# Side-chain replacements in a minibinder for a DUF6504 protein

The target is a DUF6504 family protein from Alicyclobacillus.

Target sequence: MSRIVRQPIAVCRWQADDPVAFVHRGEVHTIVEILDRWVEMGDWWQGEGERKMLWVWTDHNALFELECTKQSWFVYKAWD

Starting binder sequence: DPDPHVPKSLTVTVTLPDGNKFTFTIKPGEEVSSKDLGKEDLLYDEDGKEPVTLIVSVRLDDDDDPNSWRLRVKVVDKNGNYVPYPLTIQIKKN

A model of the two together, with the target as the first chain:
């Protein structure tokens, strides 16, 4: 089951332009695998901009969609 | 009549790094590639040697308002691997 949570996160480690570790709900998640990548454009037509999207698997055995908008990162969706 | 907030189609204009443009329409639930559009000769990797494929789809977010759509855009190489590719995308709802 997935839930849209759209919570800000702090990326704490990078490899090139990709996040490899981030803090979510007080826990450090290390990204084990980036499962998919895409760019999204939503209902917004006047300044929302592009969302860079990553679907990731972490070392806590968790799935997230991560979103990057205007250099800010979020957990957009989480799976239970 | 159906919900007027859900677009019936999108008009998508893609501008490539070399300035070439093409335009197409896409409906919710559809996936369209540069191969489907006959534009496969316009997209090549950074070195200009290997073809790459643009893939565009329209999805409704499964947890969002049914009126929330997203255009999903990615470029892949011949093996299906993601390629960072600078594109400009313009969208008009119909």
């Amino acid at each position: 089951m997935s839930r849209i949570v759209r919570q800000p996160i702090a990326v704490c480690r990078w490899q090139a332009d990709d996040p490899v570790a981030f803090v979510h709900r007080g826990e450090v998640h290390t990204i084990v695998e980036i499962l998919d990548r895409w760019v999204e454009m939503g209902d917004w037509w006047q300044g929302e901009g592009e969302r860079k999207m990553l679907w990731v698997w972490t070392d806590h055995n968790a799935l997230f969609e991560l979103e990057c908008t205007k250099q800010s990162w979020f957990v957009y969706k989480a799976w239970d | 009549d159906p919900d007027p907030h859900v677009p019936k189609s999108l008009t998508v204009t893609v501008t490539l790094p070399d300035g070439n443009k093409f335009t197409f329409t896409i409906k919710p639930g559809e996936e369209v590639s540069s191969k489907d559009l006959g534009k496969e000769d316009l997209l090549y990797d950074e070195d200009g040697k290997e073809p790459v494929t643009l893939i565009v789809s329209v999805r409704l977010d499964d947890d969002d308002d049914p009126n929330s759509w997203r255009l999903r855009v990615k470029v892949v190489d011949k093996n299906g691997n993601y390629v960072p590719y600078p594109l400009t995308i313009q969208i008009k709802k119909n």

All structures and outcomes here are computed rather than measured, with each replacement judged by its predicted interface.

## 1. Ile91 to Val

True or false: changing the binder's Ile91 to Val loosens predicted binding?

False; it is roughly equal. Ile91, on strand 6, rests against the target's Met41, while the shorter valine meets the target's Trp44 instead. One nonpolar contact seems to stand in for another. The starting sequence remains the working design.

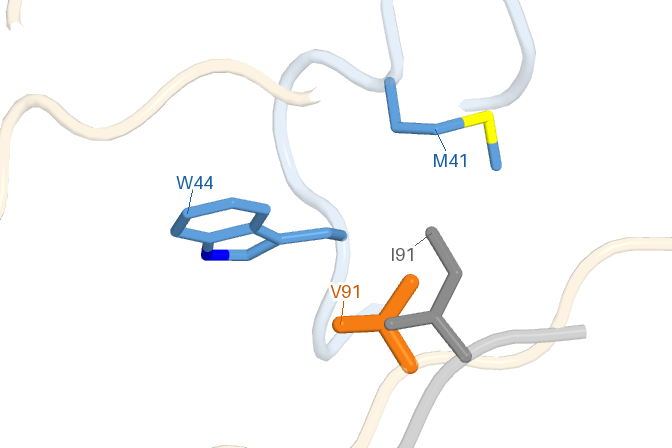
Ile91 to Val, with the old side chain gray, the new one orange, and target Met41 and Trp44 blue. Each close-up shows one of several predicted models, with close polar atoms joined by dashes; the description keeps to bonds found in a majority of the models.

## 2. Asn67 to Tyr

In what direction, if any, does Asn67 to Tyr move predicted binding?

It stays put. This loop asparagine only grazes the target's Asp43, and tyrosine finds no lasting partner. The binder's Arg70 loses a hydrogen bond to target Tyr76 at no evident cost. Asn67 stays.

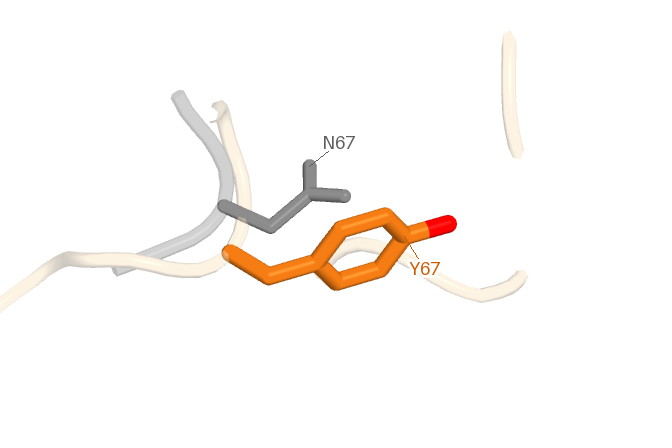
Asn67 to Tyr, with no target residue near enough to draw.

## 3. Val73 to Trp

Is predicted binding preserved, improved or reduced following Val73 to Trp?

Greatly improved. Valine, on strand 5, engages the target only through a backbone hydrogen bond with Val39. Tryptophan keeps that bond and spreads its rings over target Val39, Glu40, Met41 and Glu50. The added buried surface probably outweighs a lost contact between binder Leu71 and Met41. Trp73 enters the working design.

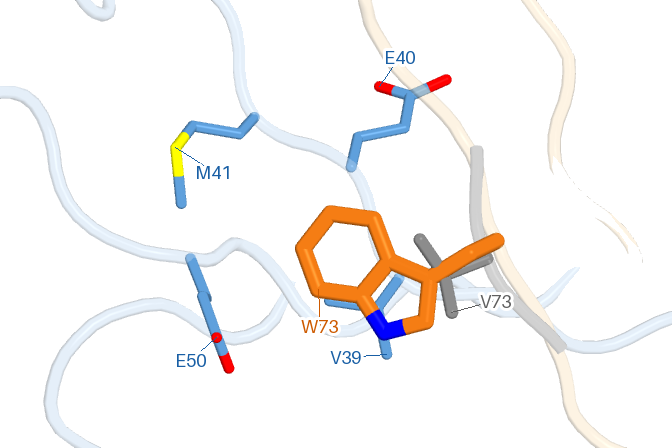
Val73 to Trp beside target Val39, Glu40, Met41 and Glu50.

## 4. Trp73 to Ile

How does Trp73 to Ile affect the computed favorability of binding?

It goes down. Isoleucine keeps the backbone bond and touches target Met41, but gives up the side-chain contacts with Val39, Glu40 and Glu50. Although it suits a strand, it appears too small for this patch. New salt bridges from binder Asp61 and Arg70 to target Arg6 and Glu67, respectively, do not compensate. Trp73 stays.

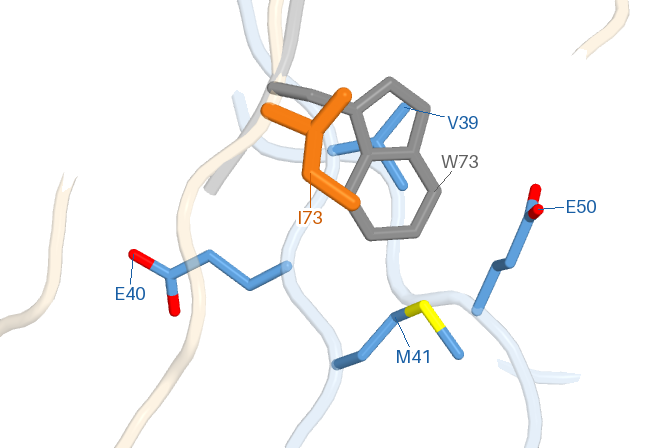
Trp73 to Ile beside target Val39, Glu40, Met41 and Glu50.

## 5. Asp61 to Glu

Does Asp61 to Glu enhance predicted binding?

No, it is about the same. The loop aspartate touches target Ile4 and hydrogen-bonds to target Tyr76, whereas the longer glutamate holds no consistent contact. Those interactions seem to contribute little. Asp61 is retained.

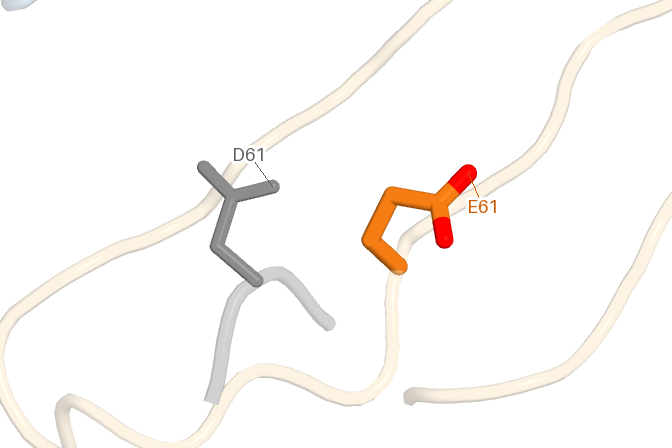
Asp61 to Glu, with the old binder laid onto the new pose and no target residue in drawing range.

## 6. Lys74 to Ala

What is the net effect of changing Lys74 to Ala?

A net loss in predicted binding. Lys74, on strand 5, forms a salt bridge with target Asp36 and lies against target Trp38. Alanine still touches the ring but has no charge, so the missing salt bridge is the likely cost. Lys74 stays.

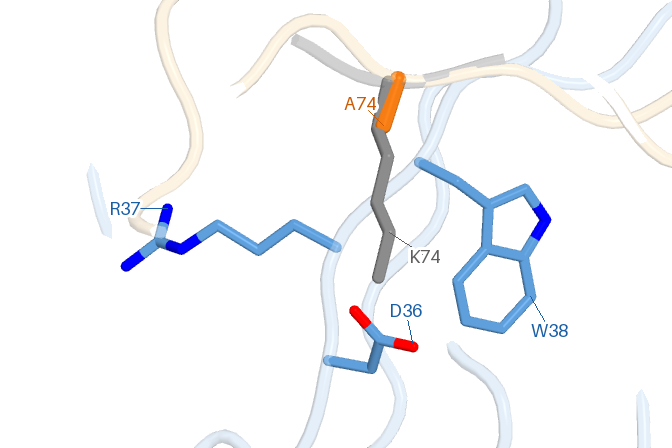
Lys74 to Ala with target Asp36, Arg37 and Trp38.

## 7. Arg59 to Pro

True or false: the Arg59 to Pro variant is predicted to bind less tightly than the working design?

False; the two are about level. Arg59, on strand 4, sits near the similarly charged target Lys77, and proline makes no persistent contact. Either the repulsion is minor, or its relief is offset by proline's poor fit in a strand. Arg59 remains.

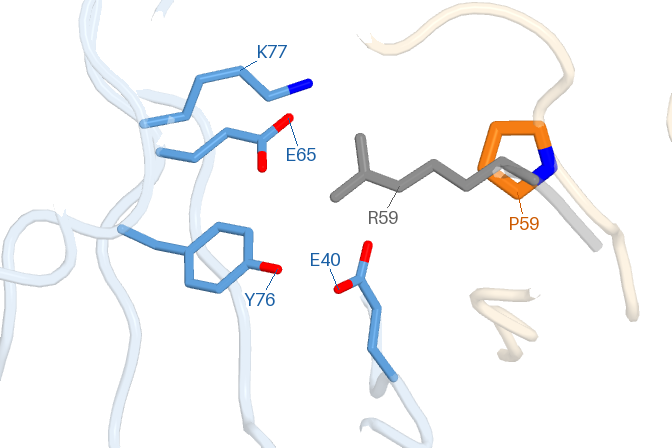
Arg59 to Pro with target Glu40, Glu65, Tyr76 and Lys77.

## 8. Ile91 to Pro

Which way, if any, does Ile91 to Pro shift modelled binding?

Neither way. In the working design, Ile91 now touches both Met41 and Trp44 of the target, and proline's nonpolar ring does likewise. Binder Trp69 and Lys93 also gain contacts with target Trp44 and Trp45, respectively. As with valine, the exact shape seems unimportant. Ile91 stays.

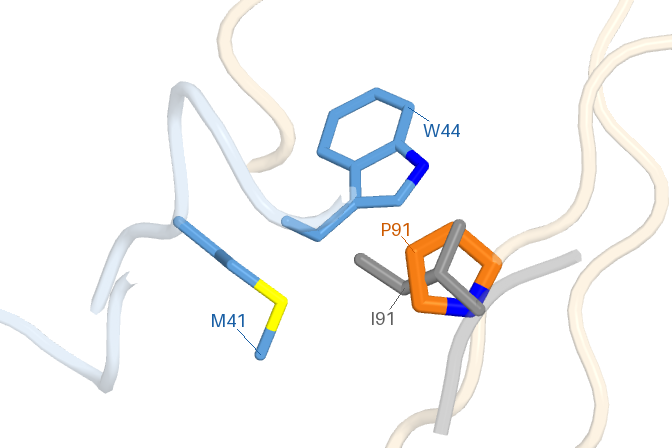
Ile91 to Pro next to target Met41 and Trp44.

## 9. Trp73 to Leu

Does Trp73 to Leu preserve, improve or reduce predicted binding?

It reduces it. Like isoleucine, leucine keeps the backbone bond to target Val39, but its side chain reaches only Met41. Binder Leu10 also loses touch with target Trp44. Hydrophobicity alone appears insufficient here without tryptophan's broad surface, and Trp73 is kept.

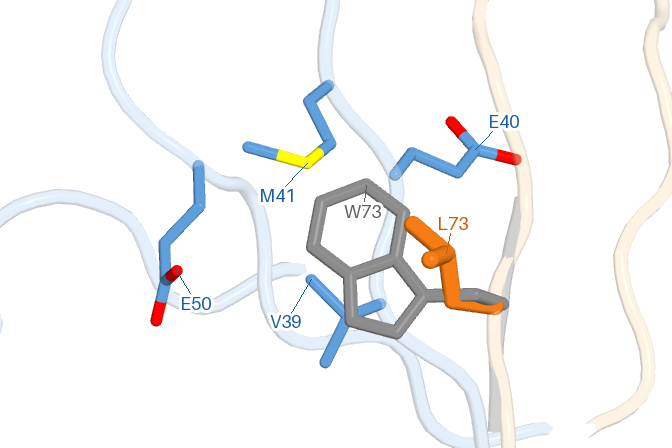
Trp73 to Leu beside target Val39, Glu40, Met41 and Glu50.

## 10. Tyr82 to Leu

What does Tyr82 to Leu do to the computed favorability of binding?

It falls sharply. Either side chain at this loop position meets target Arg37, although the variant loses the contact between binder Leu10 and target Trp44. The contacts alone do not explain so large a drop. Possibly tyrosine's ring offers arginine a cation–π interaction that leucine cannot. Tyr82 stays.

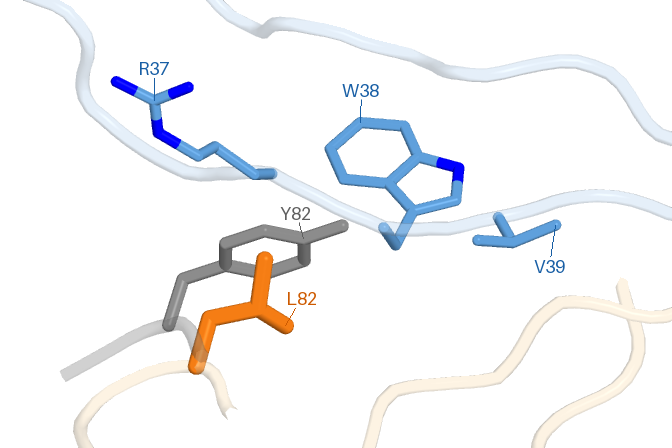
Tyr82 to Leu with target Arg37, Trp38 and Val39.

## 11. Lys21 to Pro

Is Lys21 to Pro expected to enhance binding?

No, predicted binding is essentially unaltered. Neither residue at this strand 2 position engages the target consistently, which probably explains the indifference. The replacement is not carried forward.

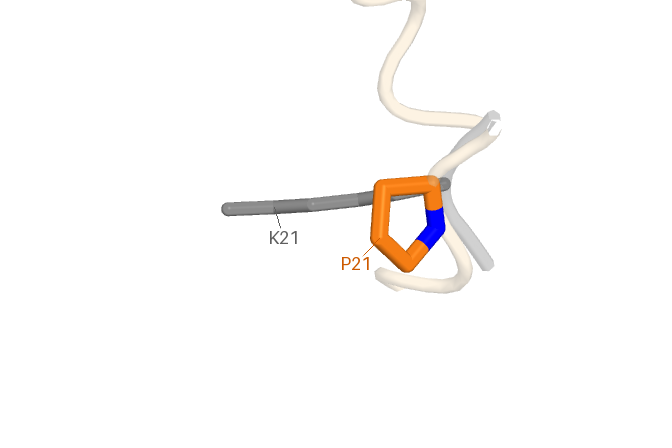
Lys21 to Pro, with no target residue close enough to show.

## 12. Lys92 to Ile

What is the net result of changing Lys92 to Ile?

No net effect on predicted binding. Though on strand 6 beside Ile91, neither side chain settles against the target. Elsewhere, binder Lys93 meets target Trp45, and binder Arg72 nears the positive target Lys77. Lys92 remains.

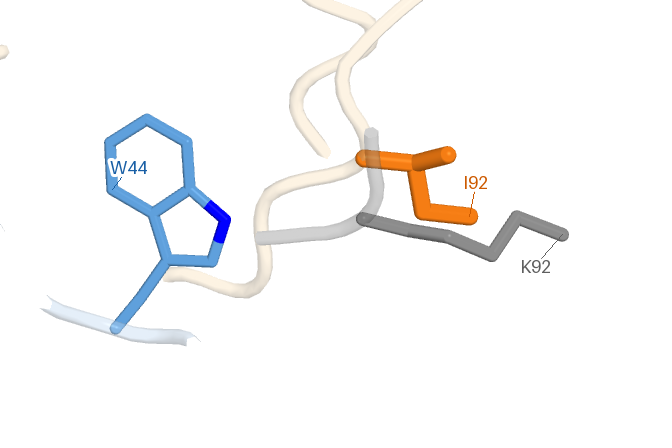
Lys92 to Ile with target Trp44.

## 13. Arg72 to Met

True or false: Arg72 to Met weakens modelled binding?

False; it is roughly equal. Arg72, on strand 5, lies along target Trp38 and Glu40 and forms salt bridges with Glu40 and Glu65. Methionine keeps the packing without the bridges, suggesting that a long neutral chain suffices. Nearby, binder Leu71 regains target Met41, while Trp73 loses Met41 and Glu50. Arg72 stays.

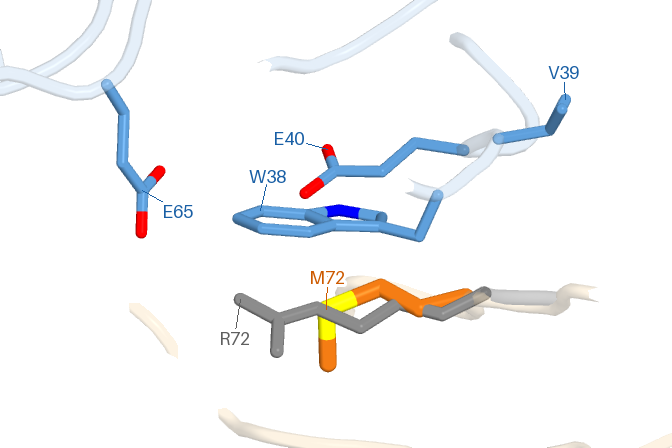
Arg72 to Met among target Trp38, Val39, Glu40 and Glu65.

## 14. Arg72 to Glu

In what direction, if any, does Arg72 to Glu move predicted binding?

Steeply downward. The variant cannot be placed reliably on the target, so its contacts are unknown. Since methionine is tolerated, the likely problem is the new negative charge facing target Glu40 and Glu65. The working design keeps Arg72.

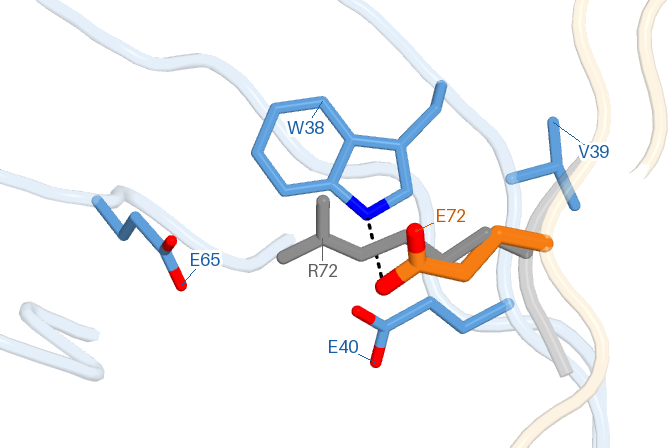
Arg72 to Glu with target Trp38, Val39, Glu40 and Glu65.

## 15. Lys93 to Asn

Is modelled binding preserved, improved or reduced after Lys93 to Asn?

Improved. Lysine, on strand 6, only brushes target Trp44, whereas asparagine hydrogen-bonds to it. The short amide may be better placed for a directional bond than the long, flexible lysine. Asn93 joins the working design.

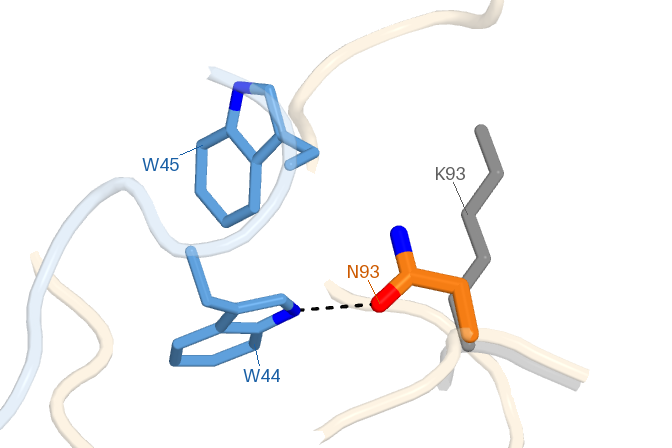
Lys93 to Asn near target Trp44 and Trp45.

## 16. Pro4 to Phe

How is the computed favorability of binding affected by Pro4 to Phe?

It is essentially unaffected. The loop proline has no regular partner, while phenylalanine leans against target Trp45. The new aromatic contact brings no evident benefit, perhaps because both residues lie in loops that can move. Pro4 stays.

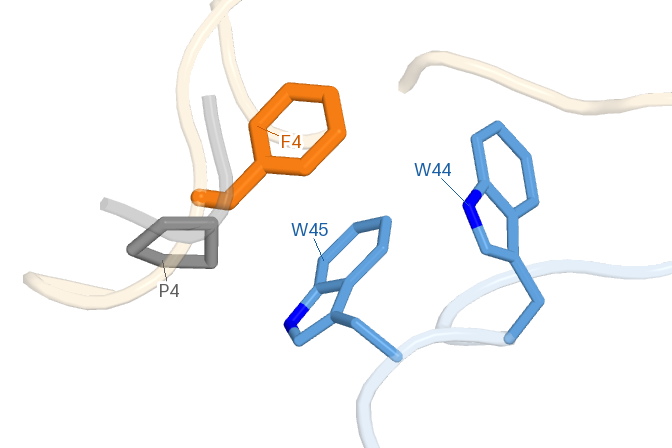
Pro4 to Phe near target Trp44 and Trp45.

## 17. Leu71 to Glu

Does Leu71 to Glu enhance predicted binding?

Yes. Leucine, on strand 5, contributes only a backbone hydrogen bond with target Met41. Glutamate keeps it, nestles against Met41 and Trp44, and hydrogen-bonds to Trp44. A carbon stem with a polar tip plausibly suits tryptophan, which is largely nonpolar yet can donate a hydrogen bond.

Among other shifts, binder Arg70 gains a salt bridge with target Asp43 and binder His5 meets target Trp45, while Asn93 loses its bond to Trp44. Glu71 is carried forward.

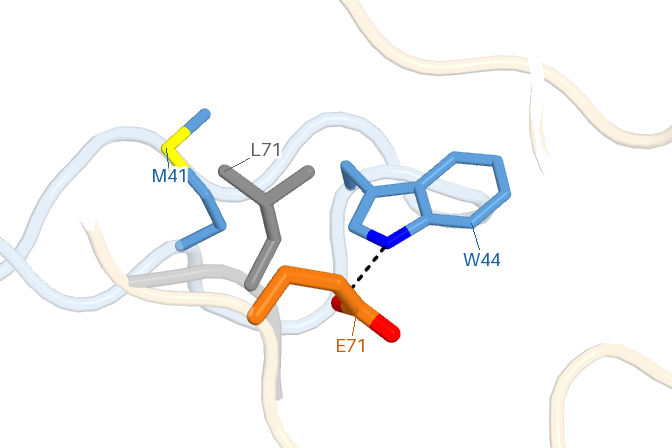
Leu71 to Glu beside target Met41 and Trp44.

## 18. Leu10 to Phe

What is the net effect of Leu10 to Phe?

A large loss in predicted binding. Leu10, on strand 1, sits against target Trp44, a contact phenylalanine fails to hold. Binder His5 and Asp61 also part from target Trp45 and Ile4, respectively, suggesting that the bulkier ring disturbs how the binder is seated. Leu10 stays.

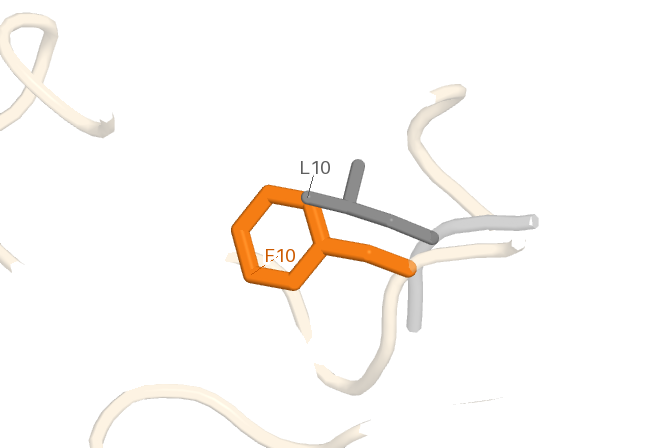
Leu10 to Phe, with the old binder laid onto the new pose and no target residue near enough to draw.

## 19. Lys74 to Asp

True or false: the Lys74 to Asp variant is expected to bind less tightly than the working design?

True, and by a wide margin. No dependable arrangement of the complex emerges, so the new contacts are unknown. Lysine pairs with target Asp36 and lies along Trp38, and an aspartate would probably repel Asp36. That fits the milder loss with neutral alanine. Lys74 is retained.

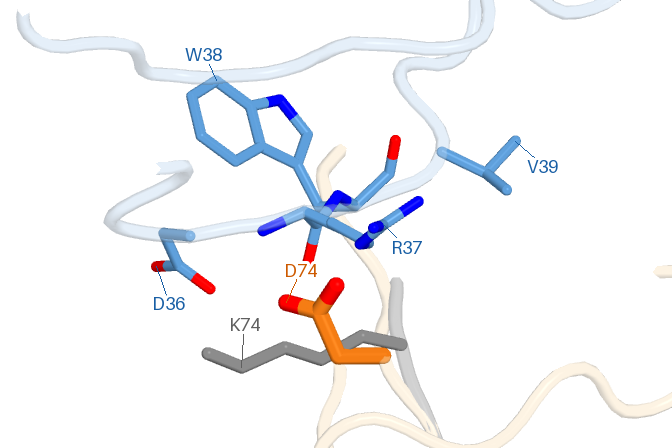
Lys74 to Asp, laid onto the earlier design's pose, with target Asp36, Arg37, Trp38 and Val39.

## Which design ranks highest?

The best design combines Val73 to Trp, Lys93 to Asn and Leu71 to Glu. Its predicted binding is far better than the starting design's, and its interface is modelled with confidence.

Final binder sequence: DPDPHVPKSLTVTVTLPDGNKFTFTIKPGEEVSSKDLGKEDLLYDEDGKEPVTLIVSVRLDDDDDPNSWRERWKVVDKNGNYVPYPLTIQIKNN

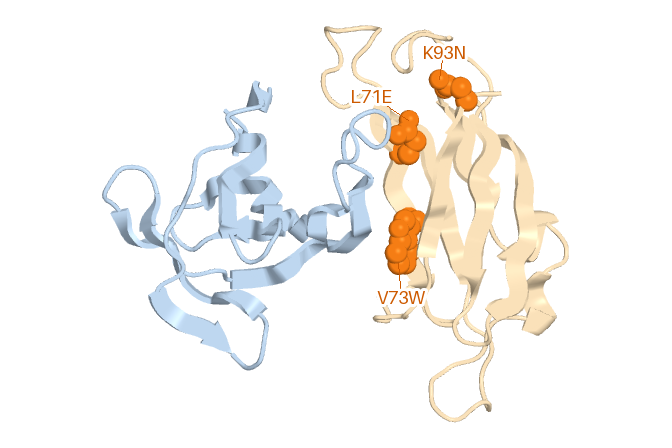
The final complex, with the target pale blue, the binder pale orange, and the changed side chains Glu71, Trp73 and Asn93 as orange spheres.

## What does this target want from a binder?

The predictions favor a binder strand that pairs with the target's, with backbone hydrogen bonds from binder positions 71 and 73 to target Met41 and Val39. Position 73 does best with tryptophan, which in the final model lies against Val39 and hydrogen-bonds to target Glu50. Position 74 favors a positive side chain opposite target Asp36, position 72 accepts a long positive or neutral one along target Trp38, and position 82 prefers tyrosine to leucine against target Arg37.

Around the target's Trp44, the predictions favor leucine at binder position 10 and a hydrogen-bonding partner, supplied first by Asn93 and finally by Glu71. Binder Ile89 and Ile91 add nonpolar cover for target Met41, with some freedom of shape at 91.

The predictions argue against acidic residues at binder positions 72 and 74, smaller aliphatic residues at 73, leucine at 82 and phenylalanine at 10. The replacements tried at 4, 21, 59, 61, 67 and 92 make little predicted difference, even where they add a contact.